Student: The target is a DUF7448 domain-containing protein: MINYGTKEQLKEQLLYKRIIKWAGDCLELEDGTIVTIEESEQDCCASAGGEFKDVKLDAVITDVEFGELEVVEGDEDFGEYSMRNTVTLYHNQNPIAIADCEADAGNGGYYYSVCSLVIKNVHYKVVEA

The starting design is a 90-residue minibinder: GDKMTEEEKQLAKEVFLLRIEIRKKYGMSARELHDIILSYFNEEEQEVLKNNHKEFQKKIEENGGRKRKVFKQIMLPLQKKMKKILKELQ

The predicted pose of the binder on its target:
Amino acid sequence: MINYGTKEQLKEQLLYKRIIKWAGDCLELEDGTIVTIEESEQDCCASAGGEFKDVKLDAVITDVEFGELEVVEGDEDFGEYSMRNTVTLYHNQNPIAIADCEADAGNGGYYYSVCSLVIKNVHYKVVEA
Amino acid sequence: GDKMTEEEKQLAKEVFLLRIEIRKKYGMSARELHDIILSYFNEEEQEVLKNNHKEFQKKIEENGGRKRKVFKQIMLPLQKKMKKILKELQ
């Protein structure tokens, strides 16, 4: 049901466009493209999401880089752990937006969730747990 | 009290990390591995896992808000079984 795209397709949607608006989990590019951070999948009590940070408006995106997966401890009462990852948008060598994404596996680590960047109903996985 | 023991914390961490390791080894999505693991549980156990947020929250209320007690009674045995399943898939 979910249409998952590739990292190359994500770059094609983003490269050489200016970021003109930003609000939490959403960016708007100069050509009207909307980029959102969304929970693509979740089960039970698991959840995923994120927000854009350090956004520099009017800068042209020249590269897109996925970070490294990181395990993060959550609520000790339920043995909750999350995976965290980032996607950084660059103008040349300068970061101009960071999608800071997290997905947890719910109570006891049984469940799953997926956090993605979404453009035109195509989901680009950033992190899943 | 309200705290997980060190042994219980280690079990939760092992389950989480084993799932990540197995997904990486076999190229699986989180959903794919979850569905495989779920298939090893009987219908009653699956009902507990699927009945999830609503029933878990209801039982917390029935036990005076004692989340840790409910977790230990209901979810911890399933977590122990999950670790055994994951070790076999490893």

Where do they meet?

Tutor: The binder's four helices cover target strands carrying E41, D43, Y81, M83, Y112 and E128, plus target loops around C44, E76 to G79, and N107 to Y111. All structures and binding effects here are computed predictions, not measurements.

Student: With the start as our reference, does the binder variant F16->N/R23->V improve binding?

Tutor: No, a regression is predicted. On helix 1, F16 lies against target V71, Y81, S82, M83, A105 and A129, a largely hydrophobic patch that the small, polar asparagine hardly reaches. V23 also loses R23's contact with target A129. Either loss could matter.

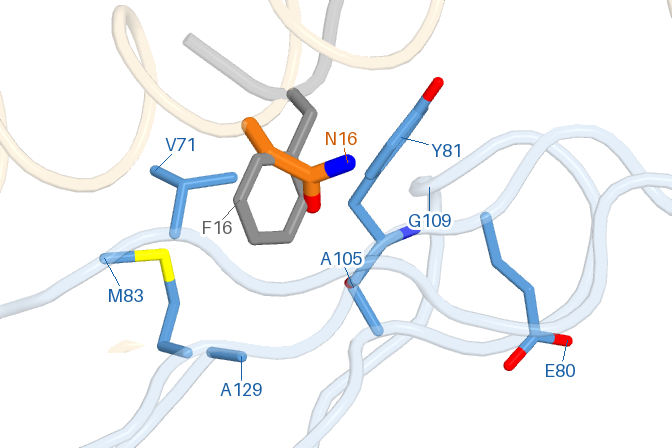
F16->N near target V71, Y81 and M83, with the old side chain gray, the new one orange and target residues blue. The close-ups each come from a single predicted structure, whose polar contacts are dashed; the text counts only contacts that most of the models share.

Student: Explain what F16->I/R19->Y does to binding.

Tutor: It is predicted to impair binding severely. In the reference, F16 covers that patch and R19 hydrogen-bonds to the backbone of target G109 and Y111. The variant cannot be placed reliably on the target, so there are no new contacts to interpret.

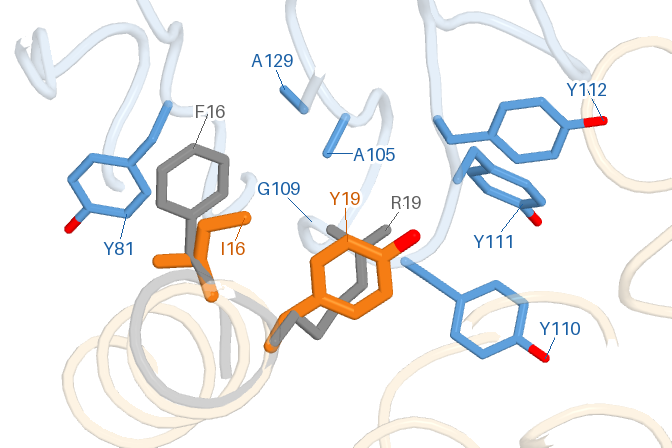
F16->I/R19->Y near target Y81, G109 and Y111.

Student: Is R31->V something I'd regret ordering?

Tutor: Not really; predicted binding is about the same. On helix 2, valine gives up the salt bridge to target E41 but still touches target Y112, suggesting that the bridge is dispensable.

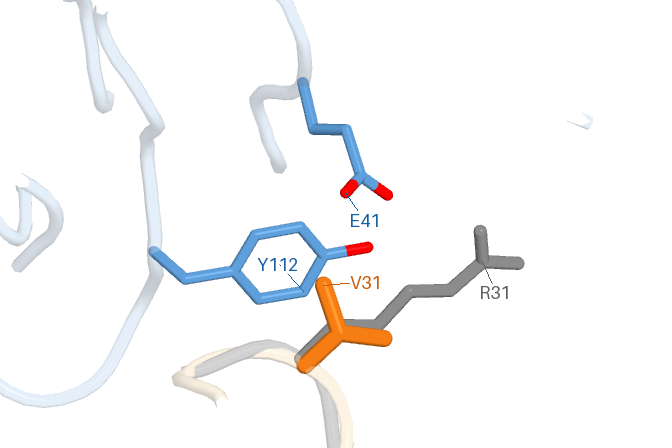
R31->V beside target E41 and Y112.

Student: I'm thinking about D2->N/Q79->T. Worth it?

Tutor: Not for binding; no real change is expected. D2 only grazes target D77, and N2 makes no lasting contact. On helix 4, the shorter threonine loses Q79's hydrogen bonds with target G108 and Y110, apparently at little cost.

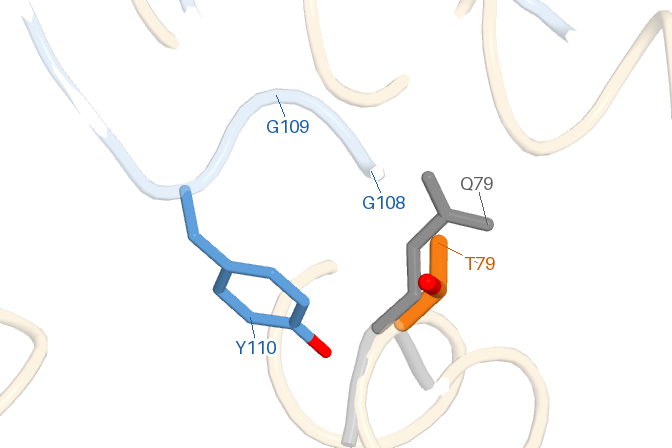
Q79->T beside target G108 and Y110.

Student: Does R23->Q/R31->Y represent an improvement?

Tutor: No, it is a predicted regression. Q23 loses the contact with target A129, while Y31 keeps target Y112 but loses the E41 bridge. Since V31 also lacks that bridge without harm, I suspect the loss of R23 or the tyrosine's bulk.

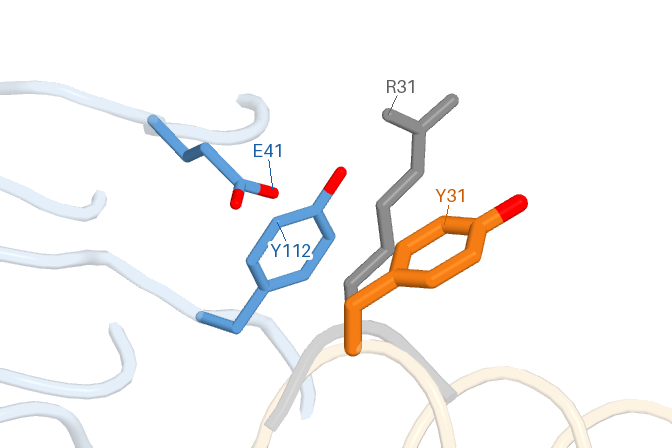
R31->Y beside target E41 and Y112.

Student: What does K9->H do to binding?

Tutor: It leaves predicted binding essentially unchanged. K9, on helix 1, only brushes target E76 and Y81, whereas histidine hydrogen-bonds to target E73. Such a bond may gain little over bonding to water.

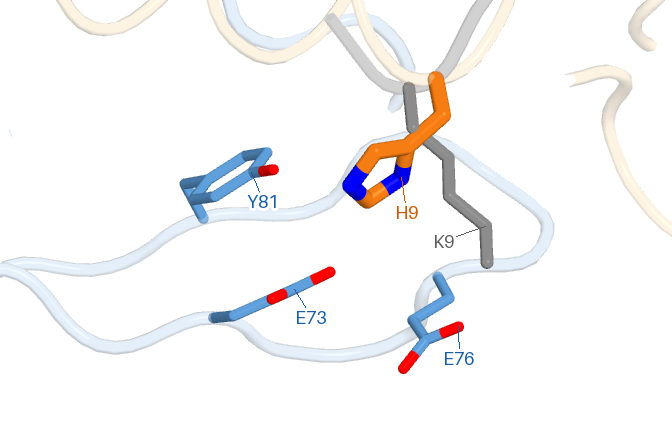
K9->H near target E73, E76 and Y81.

Student: Would I regret ordering R23->K/L49->Y?

Tutor: Probably; modelled binding gets worse. Lysine keeps the charge but scarcely reaches target A129. On helix 3, Y49 still lies against target Y110 and bonds to its backbone, but L49's backbone hydrogen bond to target Y111 disappears. The two mutations' effects can't be separated.

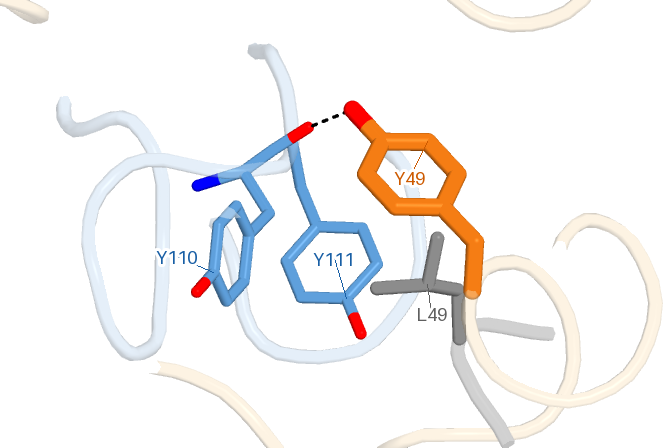
L49->Y beside target Y110 and Y111.

Student: Is H34->L worth trying?

Tutor: Probably not; binding is predicted to fall. H34, on helix 2, hydrogen-bonds to target D43 and touches Y112. Leucine contacts target Y110, Y111 and Y112 but offers the acid no partner, and the extra packing apparently doesn't compensate.

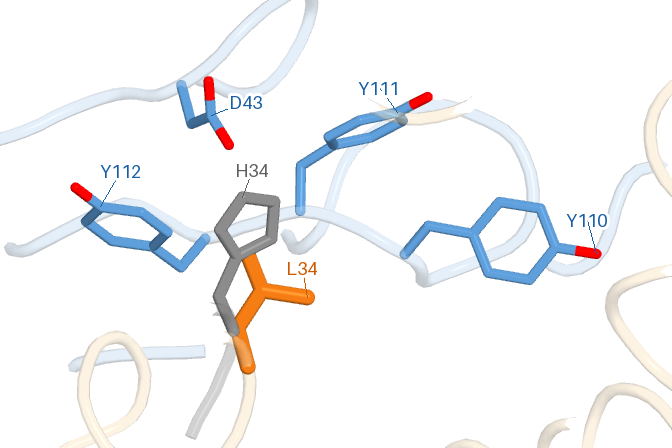
H34->L among target D43, Y110, Y111 and Y112.

Student: Does K9->R/F16->Y improve binding?

Tutor: No; predicted binding is neither better nor worse. Unlike the lysine, R9 forms salt bridges with target E73 and E76. Y16 keeps target V71, Y81 and A129 but loses S82, M83 and A105. An aromatic ring may suffice here, or gains and losses may cancel.

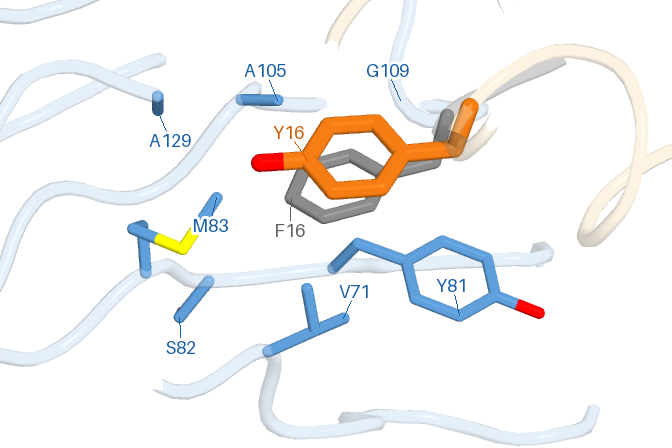
F16->Y near target V71, Y81, M83 and A129.

Student: Explain the effect of K13->R/F56->Y.

Tutor: Computed binding stays about level. Position 13 on helix 1 still rests against target Y81, and position 56 on helix 3 against target F78. Both mutations preserve the side chain's character, which probably explains the tolerance.

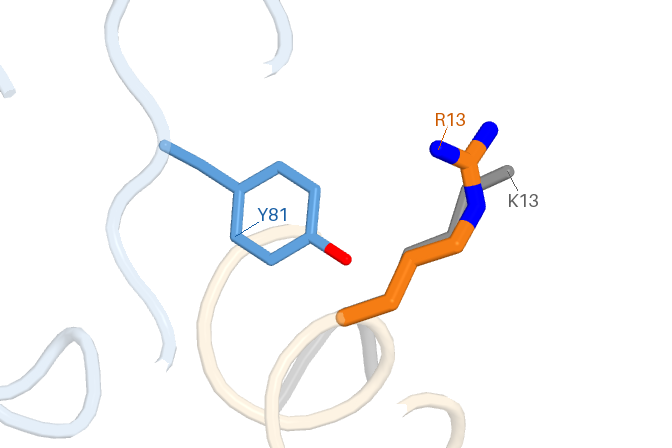
K13->R beside target Y81.

Student: Is M4->L one I'd regret?

Tutor: Probably; predicted binding gets far worse. M4, in the binder's opening loop, nestles against target E76, D77, F78 and G79. With leucine, no dependable binding arrangement emerges. Perhaps flexible methionine fits where a branched chain cannot, but that is an inference.

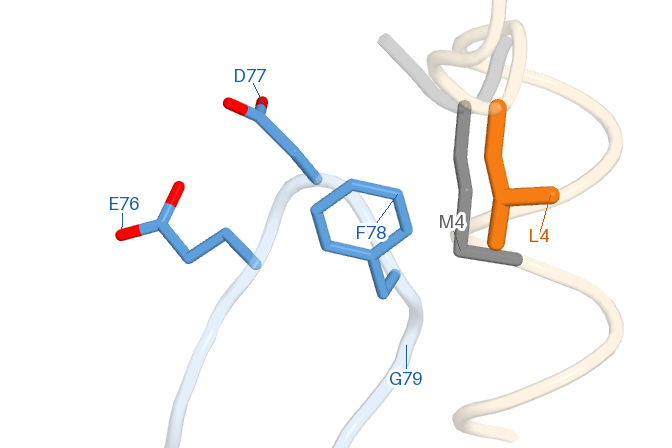
M4->L beside target E76, D77, F78 and G79.

Student: I'm considering L49->V. Worth it?

Tutor: Not for binding; little change is expected. Valine stays against target Y110 but loses the backbone bond to Y111, while binder K67 and R68 gain contacts around target F78. That bond seems inessential, so its loss alone may not explain R23->K/L49->Y.

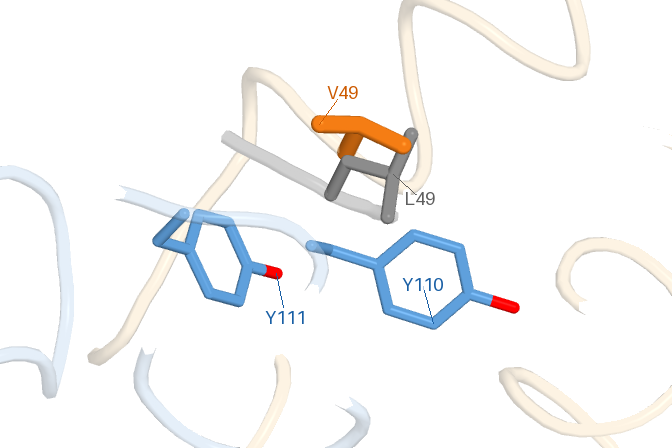
L49->V beside target Y110 and Y111.

Student: Does L38->F/N52->Y represent an improvement?

Tutor: Yes, a large predicted improvement, and this variant becomes the reference. On helix 3, N52 touches only target C44. Tyrosine spans target C44, C45, N107 and Y111 and hydrogen-bonds to N107, combining a broad ring with a polar tip. On helix 2, F38 just brushes target Y110, where leucine has no stable contact. Y52 looks like the main contributor, but neither mutation is assessed alone.

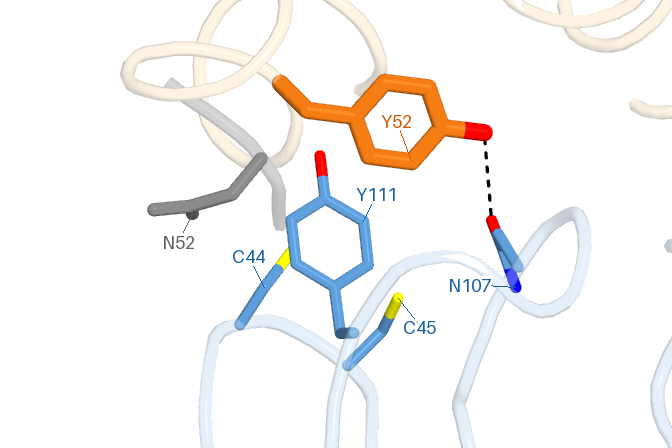
N52->Y among target C44, C45, N107 and Y111.

Student: What does R19->W/R23->Y do to that reference?

Tutor: It greatly impairs predicted binding. W19 leans on target Y110 but loses arginine's hydrogen bonds to the G109 and Y111 backbone. Y23 retains the packing and backbone bond to target E128 that R23 makes in this reference. That points tentatively to position 19, where a rigid ring may be a poor substitute for a flexible donor.

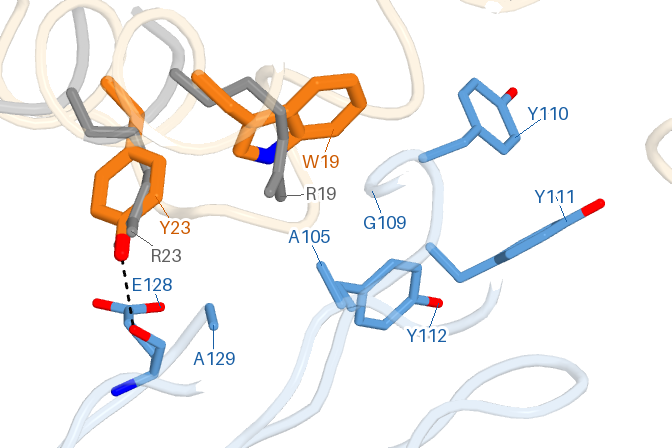
R19->W/R23->Y near target G109, Y110, Y111 and E128.

Student: Would I regret R68->I/M75->V?

Tutor: Probably; binding is expected to weaken. Both sit on helix 4. I68 trades arginine's salt bridge with target D77 for contact with F78, and V75 meets target Y110 where methionine meets G108. The lost charge or the shorter reach could be responsible.

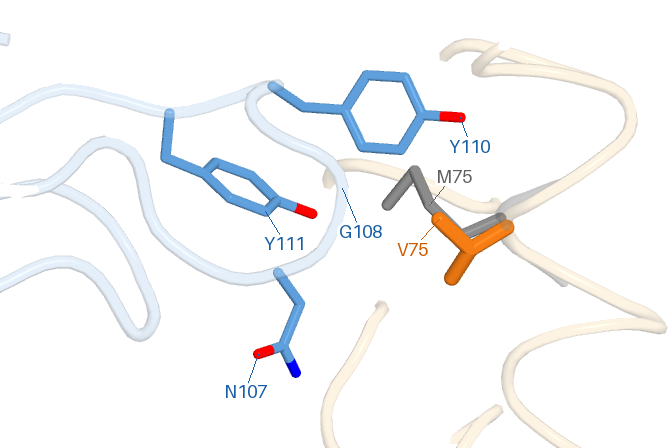
M75->V near target G108 and Y110.

Student: How about A30->L/Y52->W? Worth it?

Tutor: Probably not; a drop in binding is predicted. W52 keeps the hydrogen bond to target N107 but loses C45. On helix 2, L30 gains target Y112 but loses alanine's backbone bond to target E128. Either larger side chain might disturb a close fit.

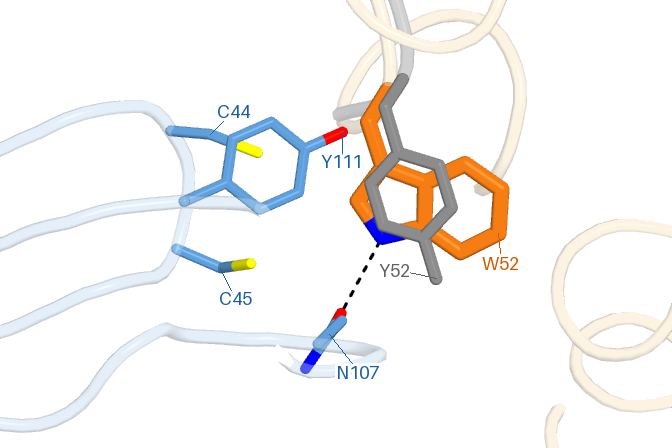
Y52->W among target C44, C45, N107 and Y111.

Student: Does V70->A improve binding?

Tutor: Yes, an improvement is predicted, and the mutation joins the reference. Neither residue at this helix 4 position makes a persistent target contact, so the contacts don't explain the gain.

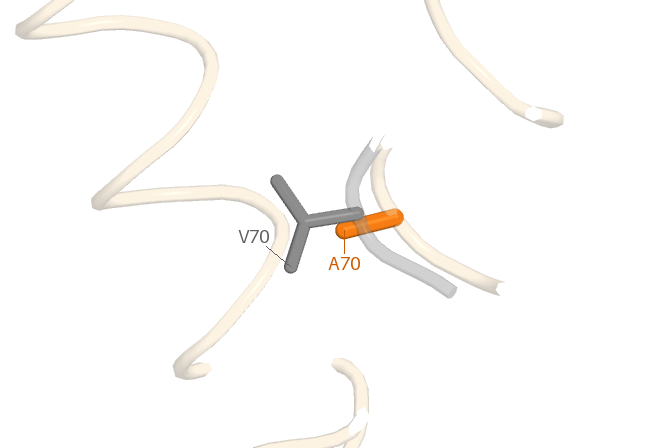
V70->A, with no target residue close enough to be drawn.

Student: Explain what A12->G/R19->K does.

Tutor: It enhances predicted binding, and both mutations are carried forward. K19 keeps the hydrogen bonds to the backbone of target G109 and Y111 and adds Y110; its compact charged tip may suit that loop's carbonyls. Nearby on helix 1, G12 loosens alanine's contact with target G79. Their separate contributions are unknown.

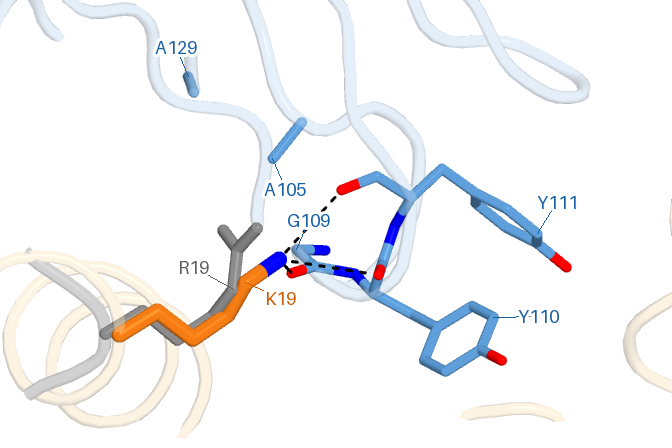
R19->K beside target G109, Y110 and Y111.

Student: Is K13->Q/A30->G something I'd regret ordering?

Tutor: Probably; computed binding gets worse. Q13 still touches target Y81, though without lysine's charge. G30 keeps the backbone bond to target E128 but loses alanine's packing against E128 and A129, and binder R23 loses its salt bridge to E128. The missing methyl group is a plausible cause, though not an isolated one.

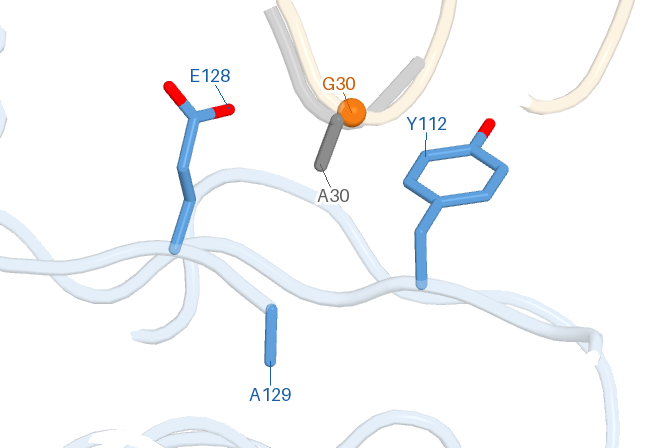
A30->G near target Y112, E128 and A129.

Student: Which design ranks best overall?

Tutor: The one carrying A12->G/R19->K/L38->F/N52->Y/V70->A. It is predicted to bind far better than the start, with a confidently modelled interface.

Its sequence is: GDKMTEEEKQLGKEVFLLKIEIRKKYGMSARELHDIIFSYFNEEEQEVLKNYHKEFQKKIEENGGRKRKAFKQIMLPLQKKMKKILKELQ

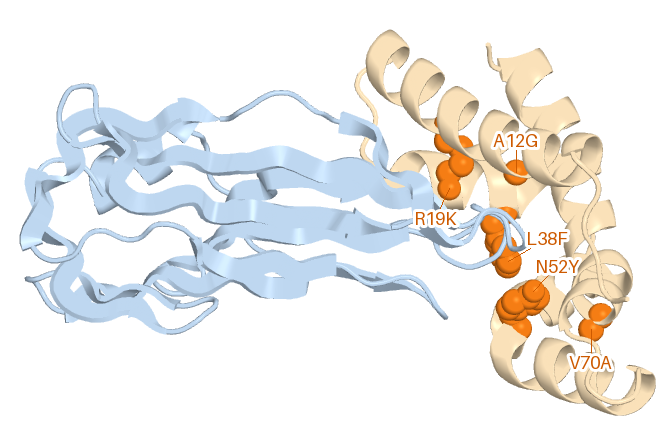
The final complex, with the target pale blue, the binder pale orange and side chains that differ from the start as orange spheres.

Student: So what does this target want from a binder?

Tutor: The predictions favor methionine at binder position 4 against the target's D77 loop, an aromatic ring at 16 on the V71, Y81 and M83 patch, and histidine at 34 to partner target D43. They also favor a flexible, positive donor at 19 for the target's G109 to Y111 backbone, best as lysine alongside G12. Binder Y52, accompanied by F38, suits the surface around target C44 and N107, while R23 and A30 seem worth keeping beside target E128. Alanine is preferred at 70 for reasons that remain unclear.

They disfavor leucine at 4 or 34. Less certainly, because these mutations come in pairs, they argue against a nonaromatic residue at 16, a ring at 19, a larger or smaller residue at 30, and replacing R68 and M75 together.